Side-chain swaps in a minibinder against a Pseudonocardia ATPase domain

Our target comes from a Pseudonocardia protein containing a histidine kinase/HSP90-like ATPase domain: MAGAGAVSWPIPCEPAALEPVRRRLGRWLAAAGWPDEAVADVVLAVNEAVSNAVEHGCAQRCDGVRLDARVSTVAGRRRVDCTVHDCGDWDGVARRCATRGFGLPMIRELSDEVRIEHGGAGTTIHLTSLDPPG

Our starting design is a helical minibinder of 72 residues: SKEEQDIKFLASLHRVLEKIAAEFPDVRAFAEKVLAEVKELQNLLAKNETFGITKKIIEALEMFSELLKAMQ

The structures and binding effects we look at are all model predictions, and experiments might tell a different story.

Let's begin with the site, a helical surface that mixes charged and greasy side chains. The binder's first helix runs past the target's R23, along acidic D36 and D41, and over hydrophobic A40, L44, M106 and L110. Its third helix meets the target's E19, E48 and E55. Each variant is made from the best design so far, the current lead, and judged against it.

The K2R/A36E variant is predicted to bind about as strongly as the start. The binder's K2 lies against the target's R23, positive beside positive. Arginine adds a salt bridge to the target's E19 but keeps that awkward pairing. Position 36, on the binder's second helix, makes no lasting contact as either residue. We stay with the starting design.

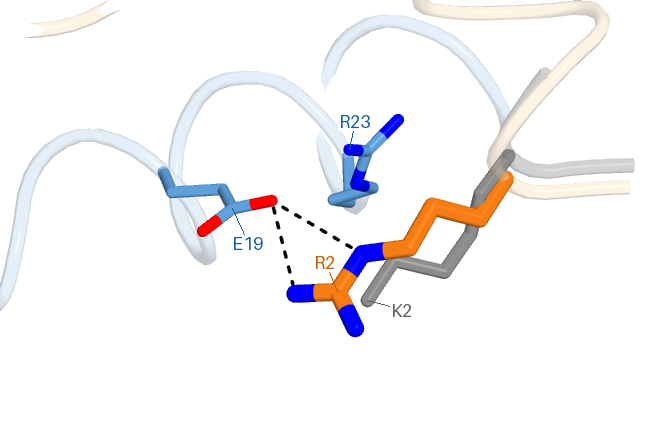
K2R beside the target's E19 and R23, with the old side chain in gray, the new one in orange and target residues in blue. Here and below, any dashes link polar atoms that lie close in one sampled model; the description keeps to bonds found in a majority of the models.

With K8F on the binder, predicted binding goes up sharply. The lysine, on the first helix, rests against the target's D36, while phenylalanine covers both D36 and E37. An acidic patch may seem an odd home for a ring, but those residues have carbon atoms to pack against too, and a broad, flat side chain probably makes better use of them. This becomes the current lead.

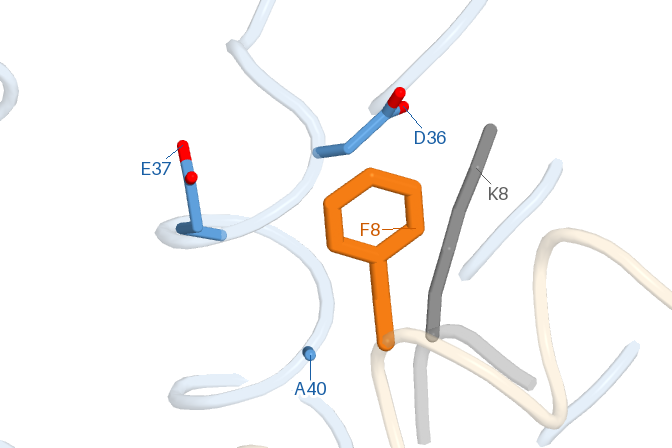
K8F with the target's D36, E37 and A40.

Versus the current lead, F64A/L68V is predicted to bind far worse. On the third helix, F64 and L68 both lean on the target's E48, and L68 also reaches its M106. Alanine loses touch, and valine meets only the target's G103. Contacts from the binder's K2, T54 and Q72 go too. Lost bulk is the likely cause, though we cannot divide the blame between the swaps.

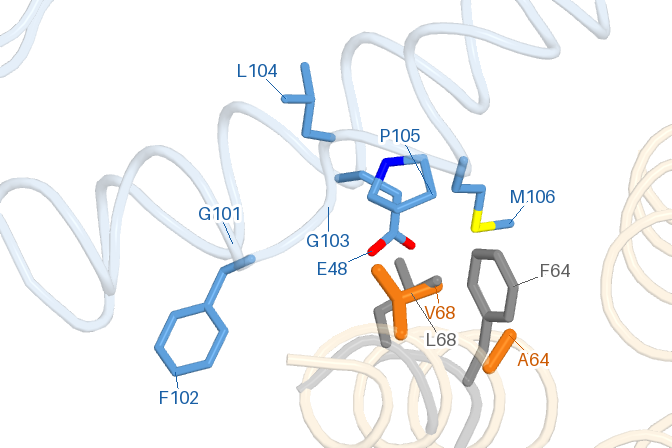
F64A/L68V with the target's E48 and the stretch from G101 to M106.

Carrying F8R, the modelled complex appears much less stable than the current lead. Arginine forms a salt bridge with the target's D36 but gives up the ring's contact with E37. Matching charges looks attractive on paper, yet here it seems a poor exchange for aromatic packing. We keep F8.

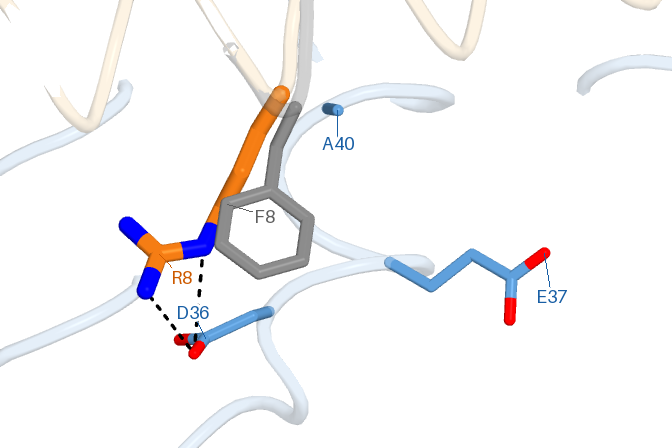
F8R with the target's D36, E37 and A40.

The Q5K variant is expected to bind much less strongly. Q5, on the first helix, hydrogen-bonds to both the backbone and the side chain of the target's R23. With lysine, the binder cannot be placed reliably, so we have no new contacts to read. Lysine cannot accept a hydrogen bond and would bring a positive charge up to an arginine, either of which could matter.

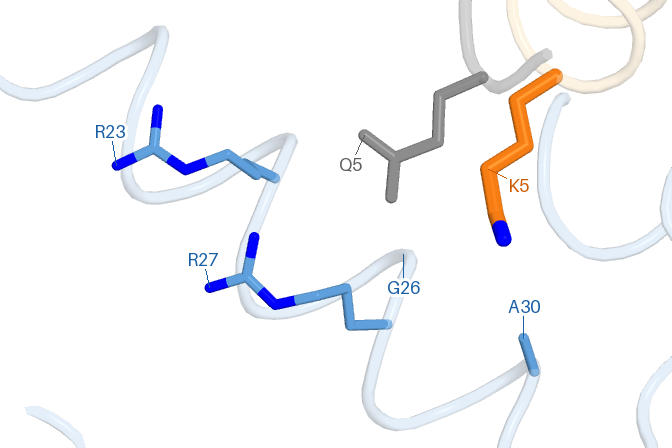
Q5K with the target's R23, G26, R27 and A30.

Put Q5N on the binder, and predicted binding again falls steeply. Asparagine keeps the amide but is one carbon shorter, and it has no stable hold on the target. The binder's K2 and D6 also lose contacts with the target's R23. So reach appears to matter as well as chemistry, and glutamine may steady this whole end of the helix.

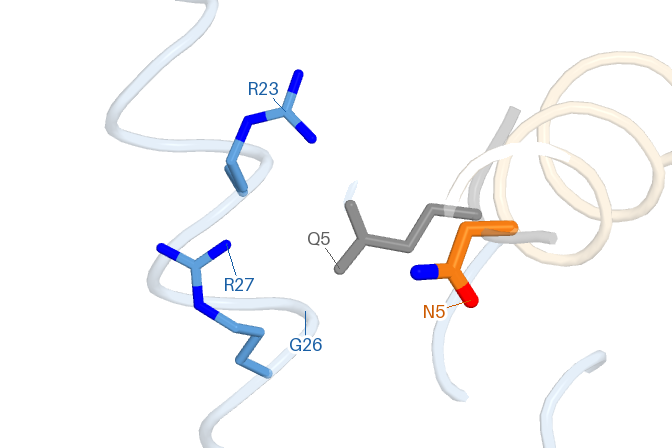
Q5N with the target's R23, G26 and R27.

Compared with the current lead, F8L binds worse in the prediction. Leucine still touches the target's D36 but misses E37, and the binder's T54 and L68 lose the target's E19 and M106, respectively. The drop is milder than with arginine, which suggests that a greasy side chain does part of the job and a broad ring does more.

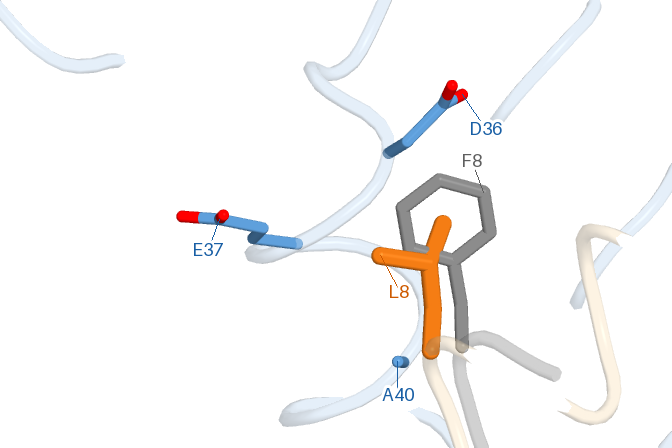
F8L with the target's D36, E37 and A40.

With I20S, the computed complex looks far less stable. I20, late in the first helix, sits against the target's M106, a natural hydrophobic pairing. Small, polar serine makes no dependable contact, and the binder's K2, T54 and Q72 lose contacts elsewhere. The isoleucine probably helps seat the binder as a whole, and it stays.

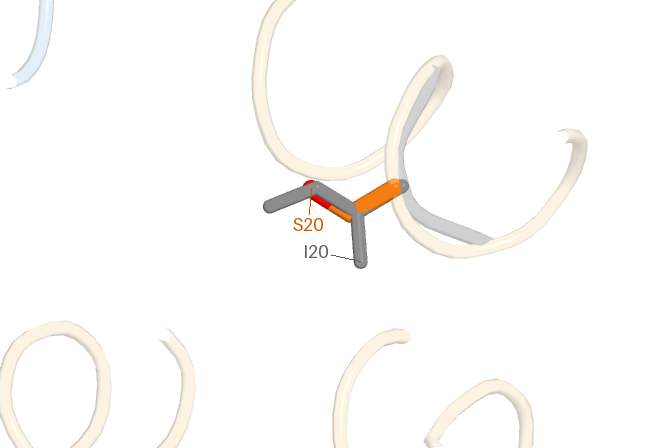
I20S, with the old binder laid onto the new pose and no target residue near enough to draw.

The F9Y variant is predicted to bind far less strongly. The binder's F9 nestles among the target's R22, V43 and L44. Tyrosine adds only a hydroxyl, yet no trustworthy arrangement of the complex emerges. A reasonable guess is that this largely greasy spot has neither room nor a partner for a polar tip.

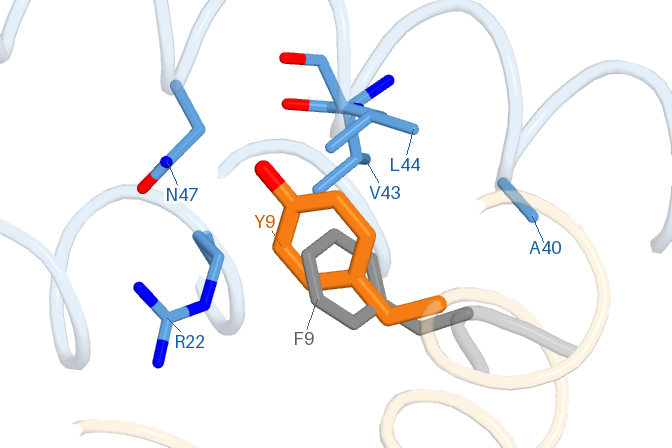
F9Y laid onto the earlier design's pose, with the target's R22, A40, V43, L44 and N47.

D6W/L68Y on the binder sends predicted binding a long way down. Tryptophan removes the first-helix charge that pairs with the target's R23, and tyrosine puts a larger side chain where leucine fits against the target's E48 and M106. The binder's placement becomes uncertain, and either swap could be responsible.

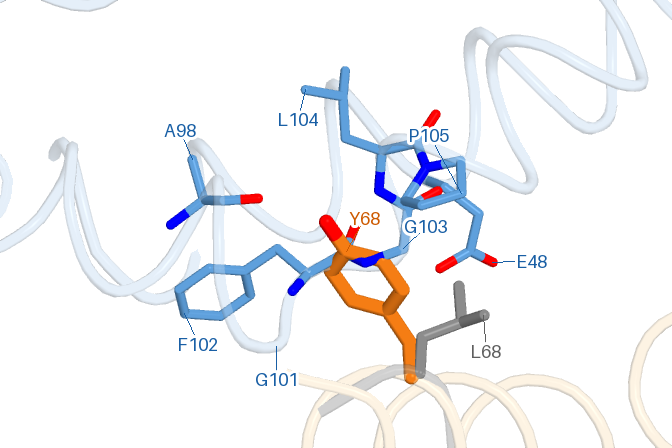
L68Y laid onto the earlier design's pose, with target residues including E48 and G101 to P105.

Against the current lead, E4K is predicted to bind better. E4, near the start of the first helix, has no regular partner, whereas lysine forms a salt bridge with the target's D36. Farther away, the binder's F24 picks up the target's P105. Reversing the charge plausibly lets the binder use the acidic patch while leaving F8 in place. The current lead now carries E4K/K8F.

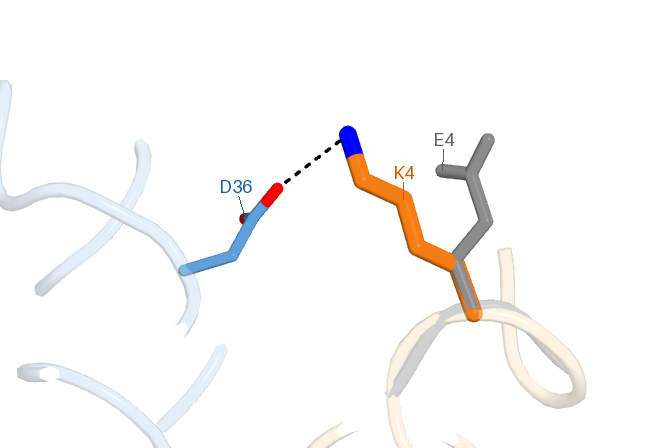
E4K with the target's D36.

Carrying K19H, the modelled complex appears about as stable as the current lead. Either side chain lies against the target's E109 from the first helix. The binder's R15 loses a salt bridge to that glutamate, and its F24 leaves the target's P105, at no clear cost. This edge seems to have some give, and we keep K19.

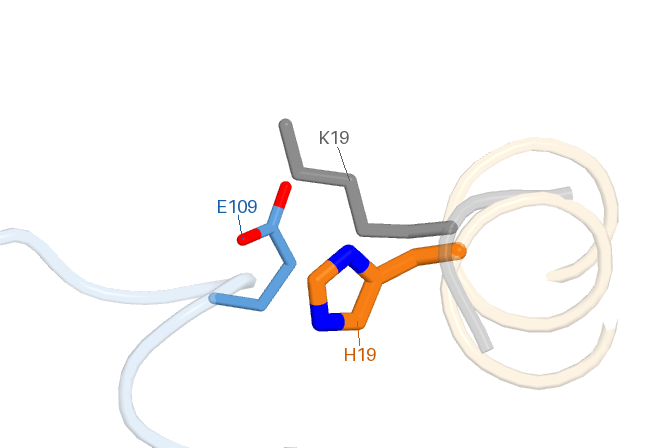
K19H with the target's E109.

The K2R/F8R variant is expected to bind far less strongly. R2 adds a salt bridge to the target's E19. R8 still touches the target's D36, and trades the ring's packing against E37 for a salt bridge. New charge pairs, then, are no guarantee. Since F8R alone does badly on an earlier lead, losing the ring is the likelier cause.

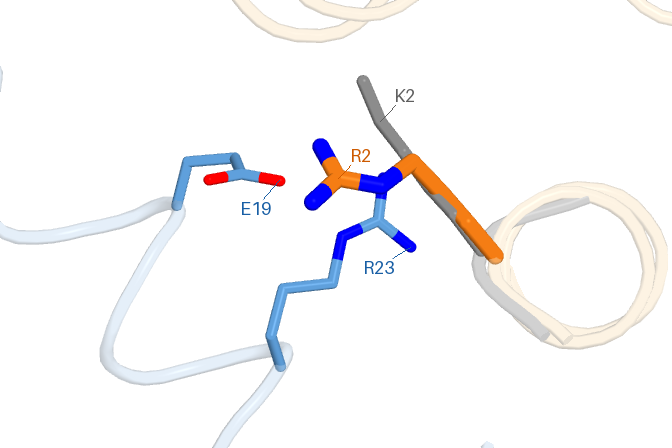
K2R with the target's E19 and R23.

With K2N/F9L on the binder, predicted binding goes up. Asparagine keeps the packing and backbone hydrogen bond to the target's R23 without the like charge. Leucine holds the target's L44 but lets go of R22 and V43. Meanwhile the binder's I20 settles back onto the target's M106 and F64 reaches L44, while F24 leaves P105. Less repulsion or an easier fit could explain the gain, but neither swap is tested alone. Both join the current lead.

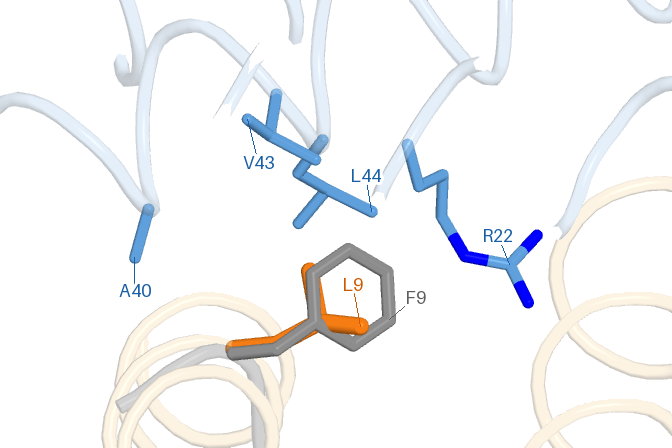
F9L with the target's R22, A40, V43 and L44.

Versus this lead, F24I/T54Y is predicted to bind about equally well. The binder's F24, in a loop, rests on the target's F102, and its T54, on the third helix, on the target's E19. Their replacements only graze the target's M106 and R23, respectively. The binder's I58 also loses E19, but its K69 and Q72 find the target's G101 and R100, perhaps compensating. Neither swap is kept.

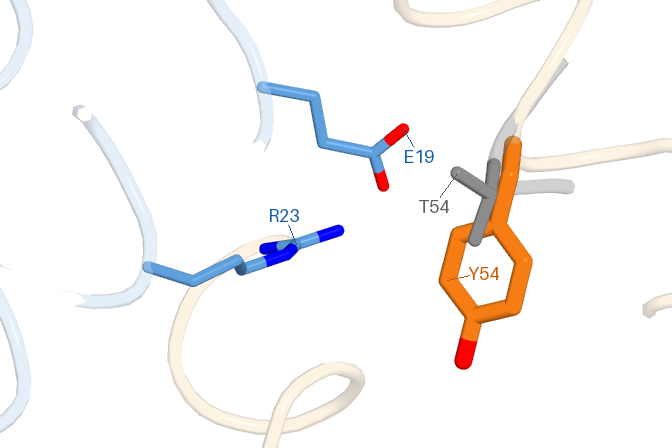
T54Y with the target's E19 and R23.

With F64R/M71A, the computed complex looks much less stable. F64 spans the target's L44 and E48. Arginine makes a salt bridge to E48 but leaves L44, and the binder's S65 and L68 lose their own hold on E48. Farther along the third helix, alanine still touches the target's F102, as M71 does. Disturbed packing around E48 is a plausible reason, though the smaller residue at 71 may contribute.

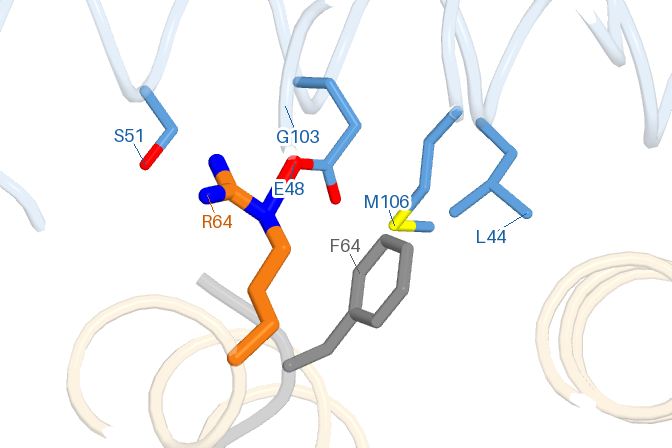
F64R with the target's L44, E48, S51, G103 and M106.

The S12M variant is predicted to bind much less strongly. S12, midway along the first helix, tucks against the target's A40 and hydrogen-bonds to its D41. With methionine, the model finds no convincing way to dock the binder. The helices probably come too close here for a long side chain, and the hydroxyl is gone as well.

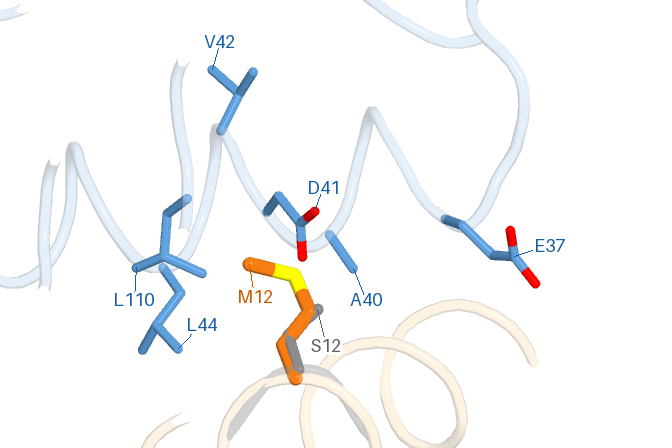
S12M laid onto the earlier design's pose, with target residues including A40, D41 and L44.

L61G on the binder brings predicted binding down heavily. L61 reaches from the third helix to the target's R22, while glycine only brushes the target's E48 and M106. The binder shifts, gaining contacts through L9, V16 and I20, but N2 and Q5 lose hydrogen bonds to the target's R23. Glycine removes bulk and tends to loosen a helix, and both effects may be at work.

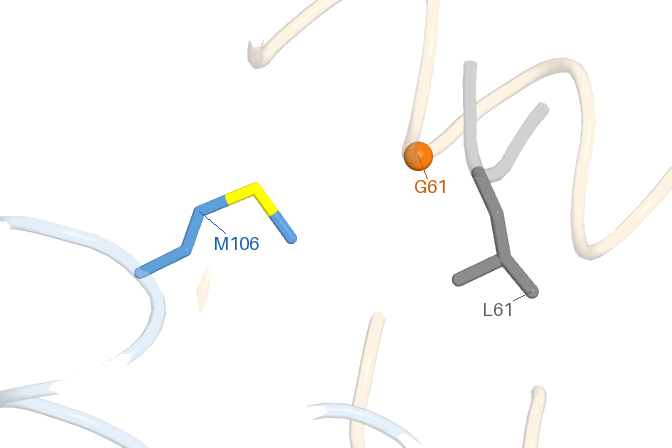
L61G, with the old binder laid onto the new pose and the target's M106 drawn.

Set against the current lead, T54K is expected to bind about equally well. Threonine and lysine both lie against the target's E19. You might anticipate a salt bridge, but none appears, so a nearby opposite charge need not help. T54 stays.

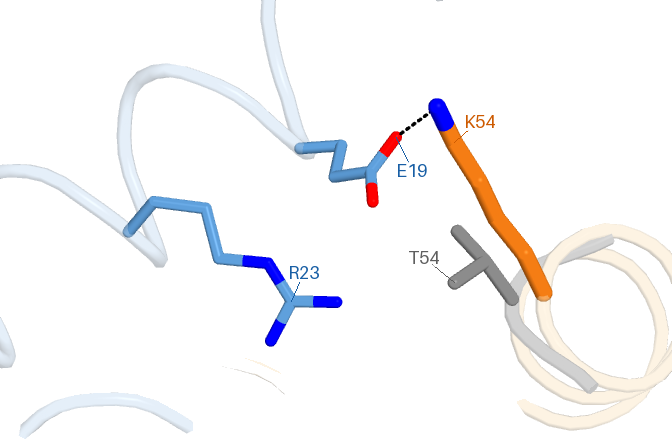
T54K with the target's E19 and R23.

The best design overall carries K2N/E4K/K8F/F9L, has a confidently modelled interface, and is predicted to bind far better than the start: SNEKQDIFLLASLHRVLEKIAAEFPDVRAFAEKVLAEVKELQNLLAKNETFGITKKIIEALEMFSELLKAMQ

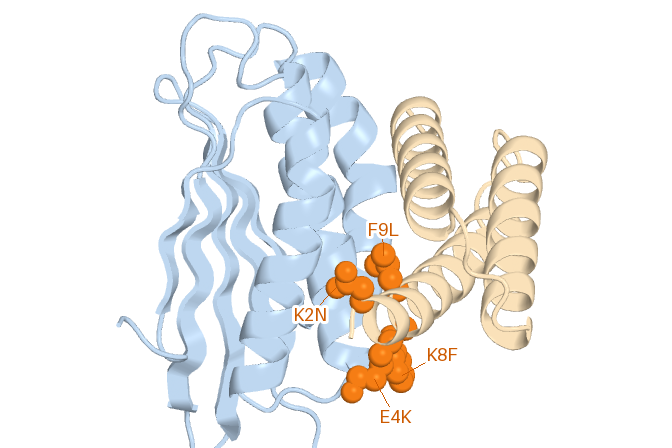
The whole final complex, with the target in pale blue, the binder in pale orange and the side chains that differ from the start as orange spheres.

So what does this target want from a binder? On the first helix, the predictions favor glutamine at 5, long enough to hydrogen-bond with the target's R23, with D6 pairing alongside. They favor an aromatic ring at 8 over the target's D36 and E37, lysine at 4 to pair with D36, a small serine at 12 against A40 and D41, and a hydrophobic residue at 20 for M106. Neutral asparagine at 2 and leucine at 9 are favored as a pair.

On the third helix, the predictions favor keeping hydrophobic bulk at 61 and, judging from combined swaps, at 64 and 68, facing the target's R22, L44, E48 and M106. Binder positions 19, 24, 36 and 54 tolerate the changes tried. What fares badly in the models is shrinking the hydrophobic anchors at 20 and 61, enlarging 9 or 12, shortening or charging 5, and trading a well-packed ring for a salt bridge.